Interviewer: The target is a type II toxin-antitoxin system VapC family toxin from Glycomyces.

Target sequence: MFLVDVNILVYAVNADHERHKATLDWLDGQLNGRGKTVGLPWENLVGFMRIMTNPRIFRRPLTSEKAWDQVDRWLDSSGAWVPTPGPGHRNVLERIMRTERPTVKLVPDAHLVALAIEHGLTIASADTGFAGFSEVRWIDPTRTDP

Starting minibinder sequence: SEEEREAVIRVVRDFSKLVGKPLSVAVHFEPDGIYANIFGDLKDPDEIKLLAKLLASVGVKEFNIIENKGDVVIFKIDDSGNIVSIEEDNQ

Predicted structure:
């Protein structure tokens, strides 16, 4: 079961990206699988929409309506659900901050790591920074070689 | 063209291996040139200057670096691969 980072969502939609097909195939396989295997936190869905609508990144960005339509399709998939912080989230995040001691550039990832630990999820991301967190499993589904 | 797209992808892939940093690219074509969106964390000015030279050699006129947290830096380059403007977009 996976918590899917924003870069996976972006690569799956951006046909110009070199890893688009591999990422799309992986994500579709998870979304159409048995059970709720794809955790899509709102932070990552909003991050996806912010990137895809940005005219500084794309000459022809998605409209806000099209970005929402994509989010809506993911959330309608049988394999998708929205993990949210539960009552224990603060304690998990505290443990990560005290024991993993993330560097300044990894602090924003600590929230996603805590969410993944709380729900027992593996992080799916192209960001190798997640390898710096020992309490969570991380994979990069955009690569064919282990 | 597809040949040009493959050349840009190859440049970024080889550069990523050279500097030991995980980078990927999206390539798009406009009437005025080739544009590249580089995904990954790349902050070293000397590495960025080298990447700019390599991208210019395959026809890229402008590239963005989209950092893992979504911050964007925009680089315009001349025909020789010199960076002639840098803009940050933290929206």

Designer: Every structure and binding outcome here is computed, and none is measured.

Interviewer: The first round makes S24E and V27A in the binder's first strand. S24 hydrogen-bonds to target H17 and rests against target E18, while V27 pairs backbone to backbone with target D16. What happens?

Designer: The variant underperforms the start by a wide margin in silico, and no reliable complex emerges. Glutamate may be too large at position 24, or repelled by target E18, but its effect can't be separated from that of V27A.

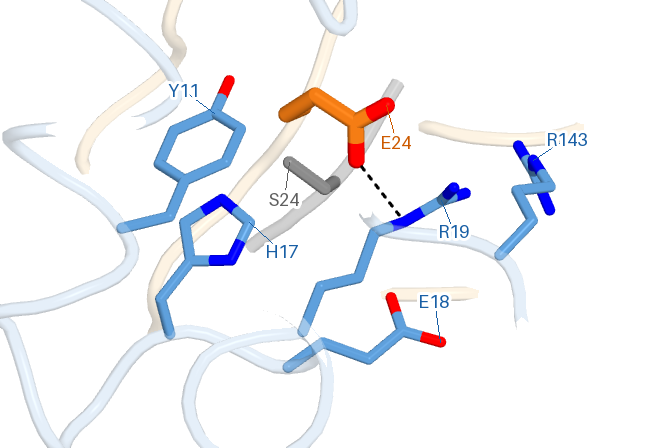
Binder S24E near target H17, E18 and R19, with the old side chain gray, the new one orange and target residues blue. Each close-up shows one of several predicted models, with close polar atoms joined by dashes; the text goes by what most predictions agree on, which may be fewer bonds.

Interviewer: Next come V27A, E30D, F39K and G70S. Binder V27 pairs with target D16, and E30 touches target R59 and salt-bridges target R60. F39 lies against target Y11 and H17, and G70 grazes target R50.

Designer: The calculation strongly disfavors them and can't place the binder with confidence. Lysine plausibly spoils the aromatic packing at position 39, though V27A, shared with the previous round, is also suspect.

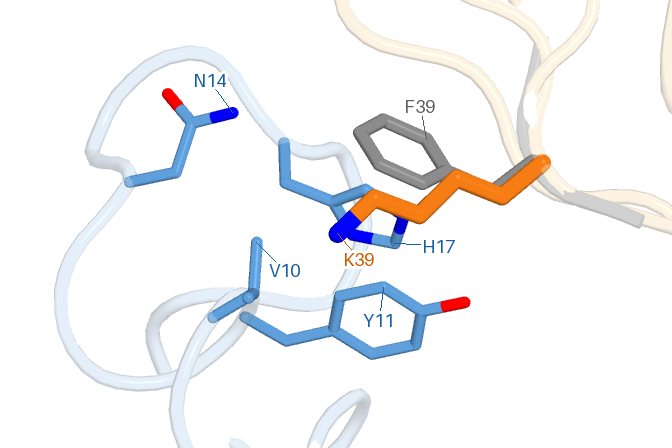
Binder F39K, overlaid on the earlier design's pose, near target V10, Y11, N14 and H17.

Interviewer: What about A26S, D32W, N37F and Q91E? Binder A26 sits against target D16 and H17, D32 salt-bridges target R59, N37 hydrogen-bonds to the backbone of target I57, and Q91 brushes target R50.

Designer: This set falls far behind in silico, leaving the binding mode uncertain. Crowding at positions 26 or 37 could be responsible, as could removing the charge at 32.

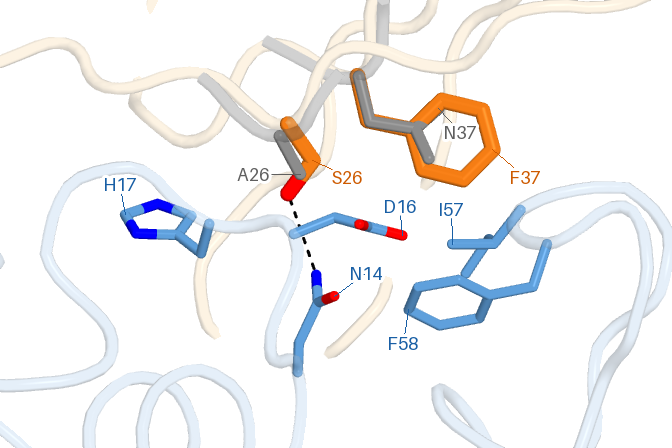
Binder A26S and N37F near target D16, H17, I57 and F58.

Interviewer: Then E30D with N37S, shortening both the binder acid beside target R59 and R60 and the side chain that bonds to target I57?

Designer: The prediction is about level, so the start remains the working design. Binder D30 now salt-bridges target R59, and S37 hardly reaches target I57. That suggests the hydrogen bond from position 37 is dispensable, at least in this pairing.

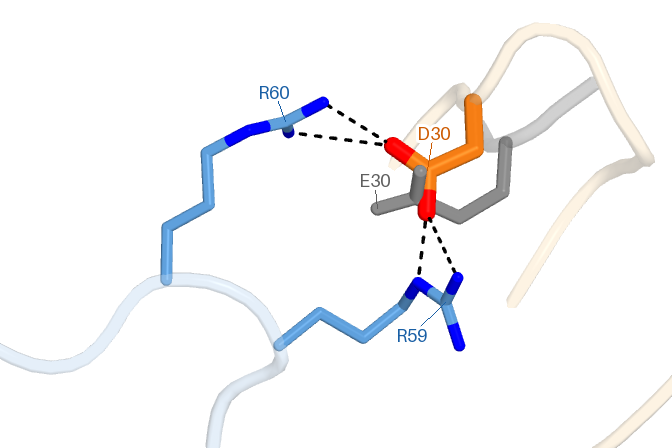
Binder E30D beside target R59 and R60.

Interviewer: How do L23I and E87Y fare? Binder loop residue L23 skims target E18 and R19, and E87, on the fifth strand, salt-bridges target R56.

Designer: They roughly tie with the working design in silico and aren't kept. Binder Y87 lies along target R56 and hydrogen-bonds to it, while binder D71 gains a salt bridge to target R50. Position 87 apparently needn't be acidic.

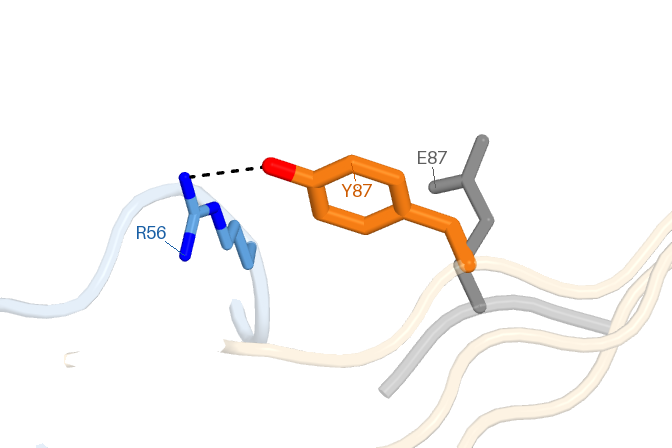
Binder E87Y beside target R56.

Interviewer: Now V27H and E30Q, where the binder's first strand pairs with target D16 and salt-bridges target R60.

Designer: The calculation disfavors the pair. Binder H27 loses the backbone bond, and Q30 still touches target R59 but has no salt bridge. Binder R5 also loses its bond to target D16, although N68 gains bonds to target D5 and N7. Disturbed strand pairing and the missing charge may both contribute.

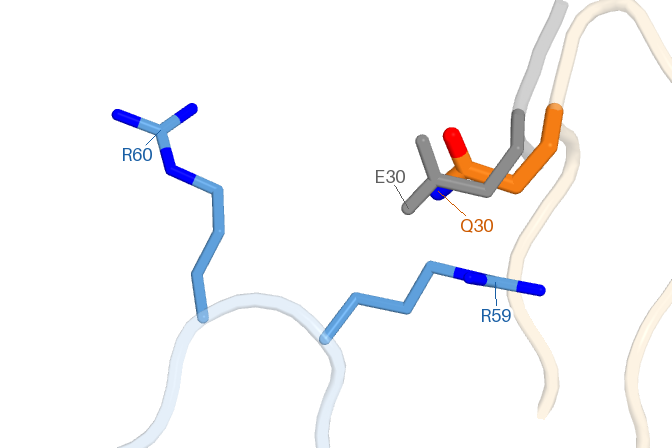
Binder E30Q beside target R59 and R60.

Interviewer: What about P22D and H28Y? Binder P22, in a loop, rests on target T128, and H28, on the first strand, only brushes target D16 and R59.

Designer: Together they outperform the start in silico and become the working design. Binder D22 salt-bridges target R19 and R143 and still touches T128, though the target's acidic D140 is close. Binder Y28 hydrogen-bonds to target N14 and fits against target D16 and F58. Better charge matching and fuller packing are both plausible causes.

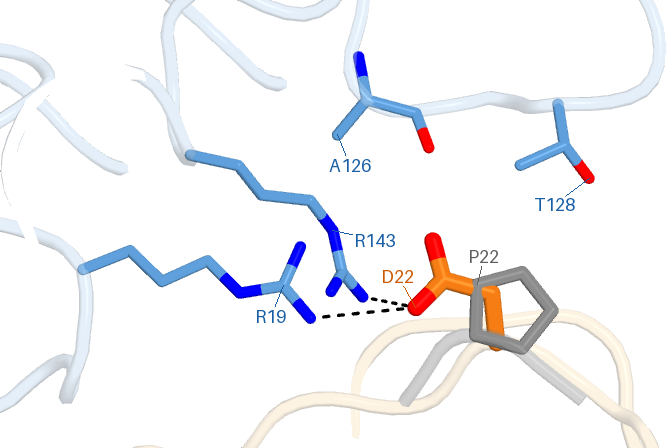
Binder P22D among target R19, A126, T128 and R143.

Interviewer: Y35F and F39Y follow, on the binder's second strand. Y35 touches and hydrogen-bonds to target R59, while F39 contacts target V10, Y11 and H17.

Designer: The calculation favors this version, so both mutations carry forward. Binder F35 has no steady contact, Y39 stays against target Y11 and H17, and the backbone of binder E88 gains a bond to target R56. Binder N64, however, loses one to target I57. These contacts don't clearly explain the gain.

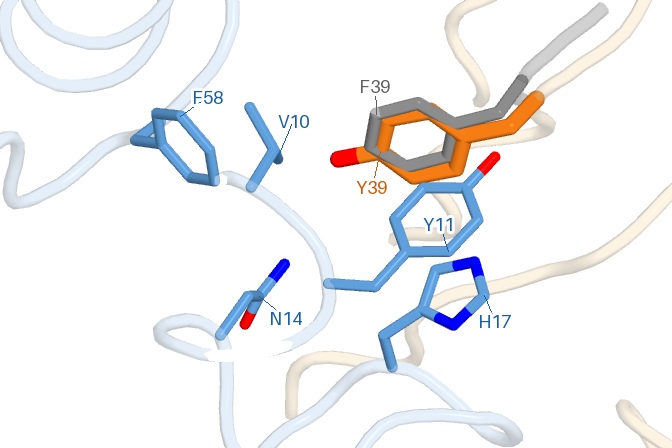
Binder F39Y near target V10, Y11, N14 and H17.

Interviewer: And E62D with G70S? Binder E62, on the third strand, just reaches target R59, and G70, on the fourth, grazes target I51 and I57.

Designer: That pair underperforms in silico and is dropped. Binder D62 makes no lasting contact, while S70 leans on target R50. The shorter acid may lack reach, or the backbone at 70 may prefer glycine's flexibility.

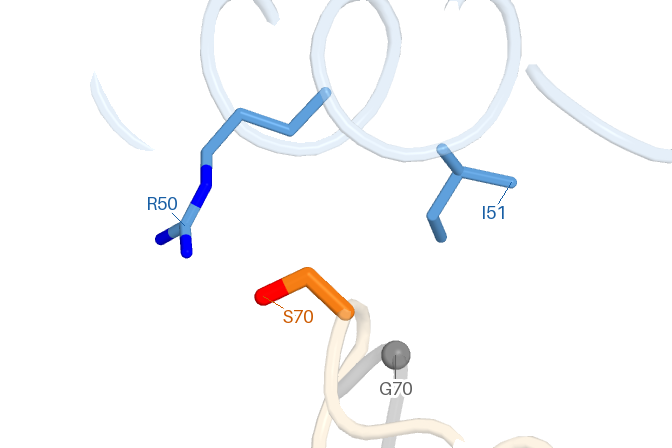
Binder G70S near target R50 and I51.

Interviewer: The next round has K43E and I74Q. Binder loop residue K43 has no stable partner, and I74, on the fourth strand, lies against target R56.

Designer: The pair is favored by the calculation and joins the working design. Binder E43 salt-bridges target K105, and Q74 keeps the contact with target R56 while adding a hydrogen bond to its backbone. Binder D71 also bridges to target R50. Reversing the charge near a lysine probably helps, though neither mutation is isolated.

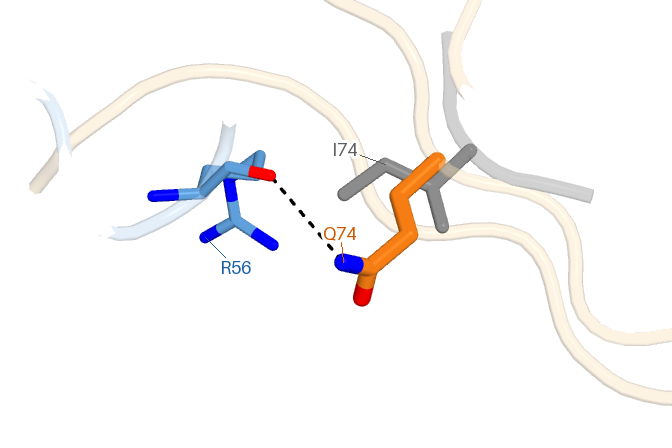
Binder I74Q beside target R56.

Interviewer: What of R5H, D22G, E43R and D71S? All these binder positions form salt bridges: R5 to target D16, D22 to target R19 and R143, E43 to target K105, and D71 to target R50.

Designer: The variant underperforms in silico. None of the new residues holds a steady contact, and binder V27 loses its backbone bond to target D16. The charge pairs seem to matter collectively.

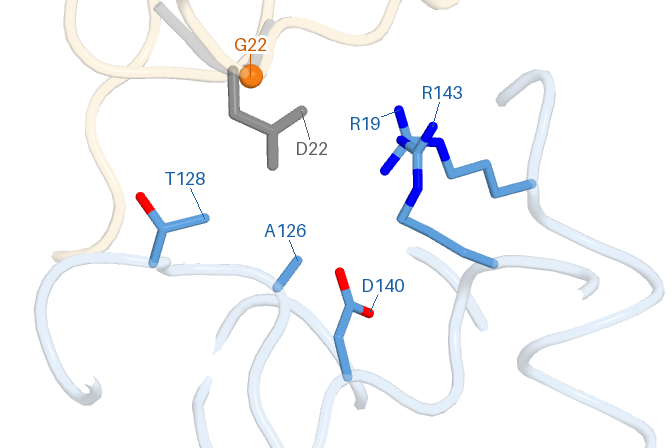
Binder D22G near target R19, T128, D140 and R143.

Interviewer: Then N37E and D71N? Binder N37 bonds to the backbone of target I57, and D71 pairs with target R50.

Designer: They are heavily disfavored by the calculation. Binder E37 instead bonds to target N14 and touches target F58, while N71 has no steady partner. Some contacts appear elsewhere, but binder N68 and K69 lose hydrogen bonds to the target. A charge may fit poorly at 37, and neutralizing 71 may loosen the neighboring loop.

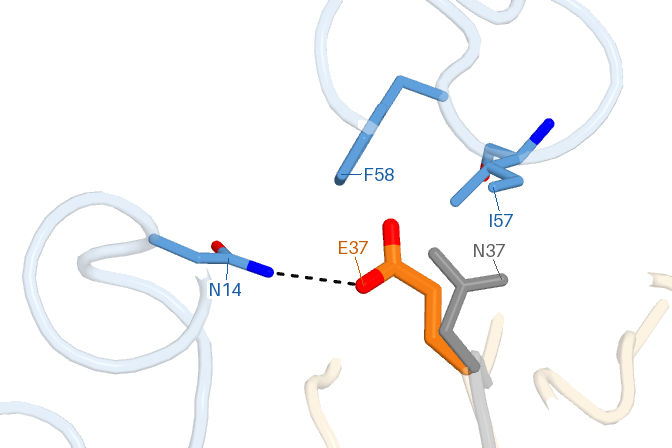
Binder N37E near target N14, I57 and F58.

Interviewer: Next are V25R, V27R, E30W and F35D. Binder V25 and V27 pair with the backbones of target E18 and D16. E30 salt-bridges target R60, and both it and F35 currently touch target R59.

Designer: In silico this underperforms severely, with no trustworthy docking. Valine suits extended strands, so replacing both may disrupt the edge that pairs with the target. The other mutations could add to the damage.

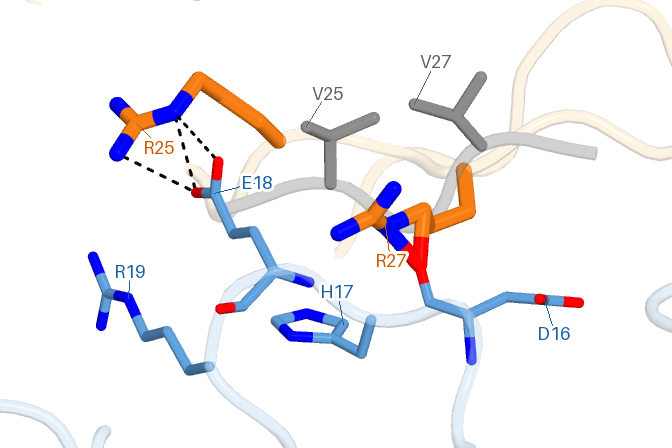
Binder V25R and V27R along target D16, H17, E18 and R19.

Interviewer: How about A26I, V72Y, E87L and D89N? Binder A26 nestles against target D16 and H17, and V72 against target R56 and I57. That same arginine salt-bridges binder E87 and brushes binder D89.

Designer: The calculation disfavors them sharply and finds no convincing arrangement. Larger side chains at 26 and 72 may not fit, but there are no dependable contacts to confirm that.

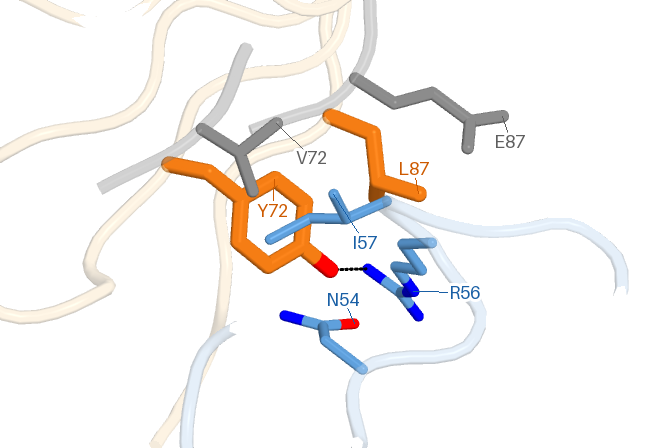
Binder V72Y and E87L near target N54, R56 and I57.

Interviewer: Now E67D, V72P, V73T and E87K. Binder E67 and V73 have no steady target contacts, V72 lies against target R56 and I57, and E87 salt-bridges target R56.

Designer: This set outperforms the working design in silico and replaces it. Binder P72 keeps valine's contacts, while D67 and T73 stay unengaged. Binder K87 rests against target R56 despite their like charges. Binder N68 loses its bonds to target D5 and N7, and K69 its bridge to target D109. The contacts don't account for the improvement.

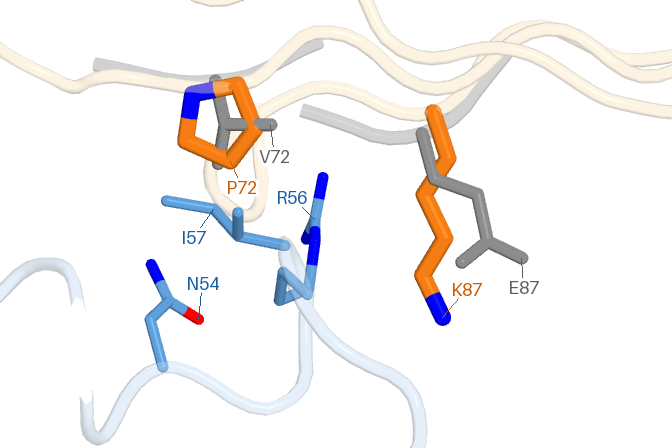
Binder V72P and E87K near target N54, R56 and I57.

Interviewer: And V25N with N64M? Binder V25 bonds through its backbone to target E18, and N64, on the third strand, hydrogen-bonds to the backbones of target R56 and I57.

Designer: The calculation puts this far below the working design. Binder N25 keeps its backbone bonds and adds a side-chain bond to target E18, but V27 loses its pairing with target D16, and S24 its bond to target Y11. Binder M64 touches target R56 and I57 without hydrogen bonds. A shifted strand, an unsatisfied target backbone, or both could explain it.

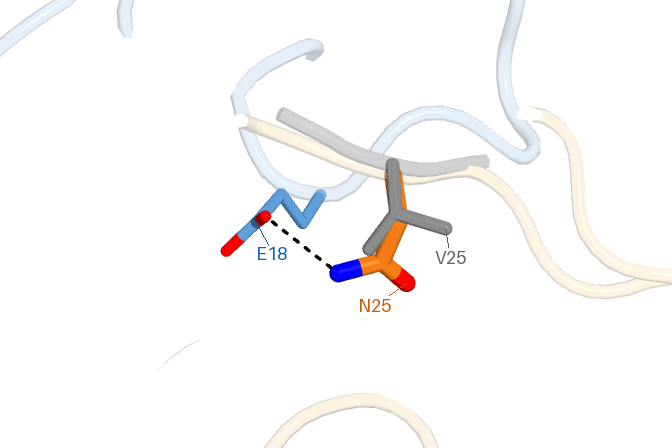
Binder V25N beside target E18.

Interviewer: Which design comes out best overall?

Designer: The one carrying P22D, H28Y, Y35F, F39Y, K43E, E67D, V72P, V73T, I74Q and E87K. It far outperforms the start in silico, with a confidently predicted interface.

Final sequence: SEEEREAVIRVVRDFSKLVGKDLSVAVYFEPDGIFANIYGDLEDPDEIKLLAKLLASVGVKEFNIIDNKGDPTQFKIDDSGNIVSIKEDNQ

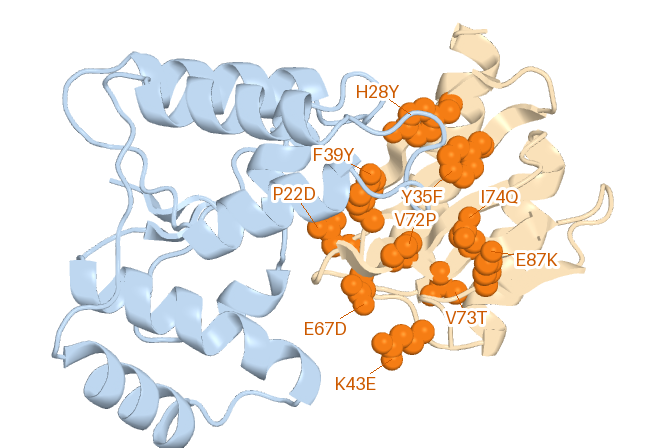
The whole final complex, with the target pale blue, the binder pale orange and side chains that differ from the start as orange spheres.

Interviewer: So what does this target want from a binder?

Designer: The predictions favor a strand whose backbone pairs with target D16 and E18, with valines at binder positions 25 and 27 and small residues at 24 and 26. Around it they favor aromatic rings: binder Y28 against target N14, D16 and F58, and Y39 against target Y11 and H17. At target R56 and I57, the favored design offers hydrogen bonds to the backbone from binder N64 and the apparently more replaceable N37, with nonpolar packing from I66 and P72.

They also favor acids facing the target's basic residues: binder D22 toward R19, positions 30, 32 and 62 toward R59 and R60, 41 and 43 toward K105, and 71 toward R50. Binder R5 and R13 complement target D16 and E18, while position 87 tolerates either charge.

The calculation disfavors variants that replace the strand valines, remove several salt bridges, put bulk at 26 or 72, introduce charge at 24, 37 or 39, or carry M64 or S70. Since those mutations always come with others, each is a caution rather than a proven cause.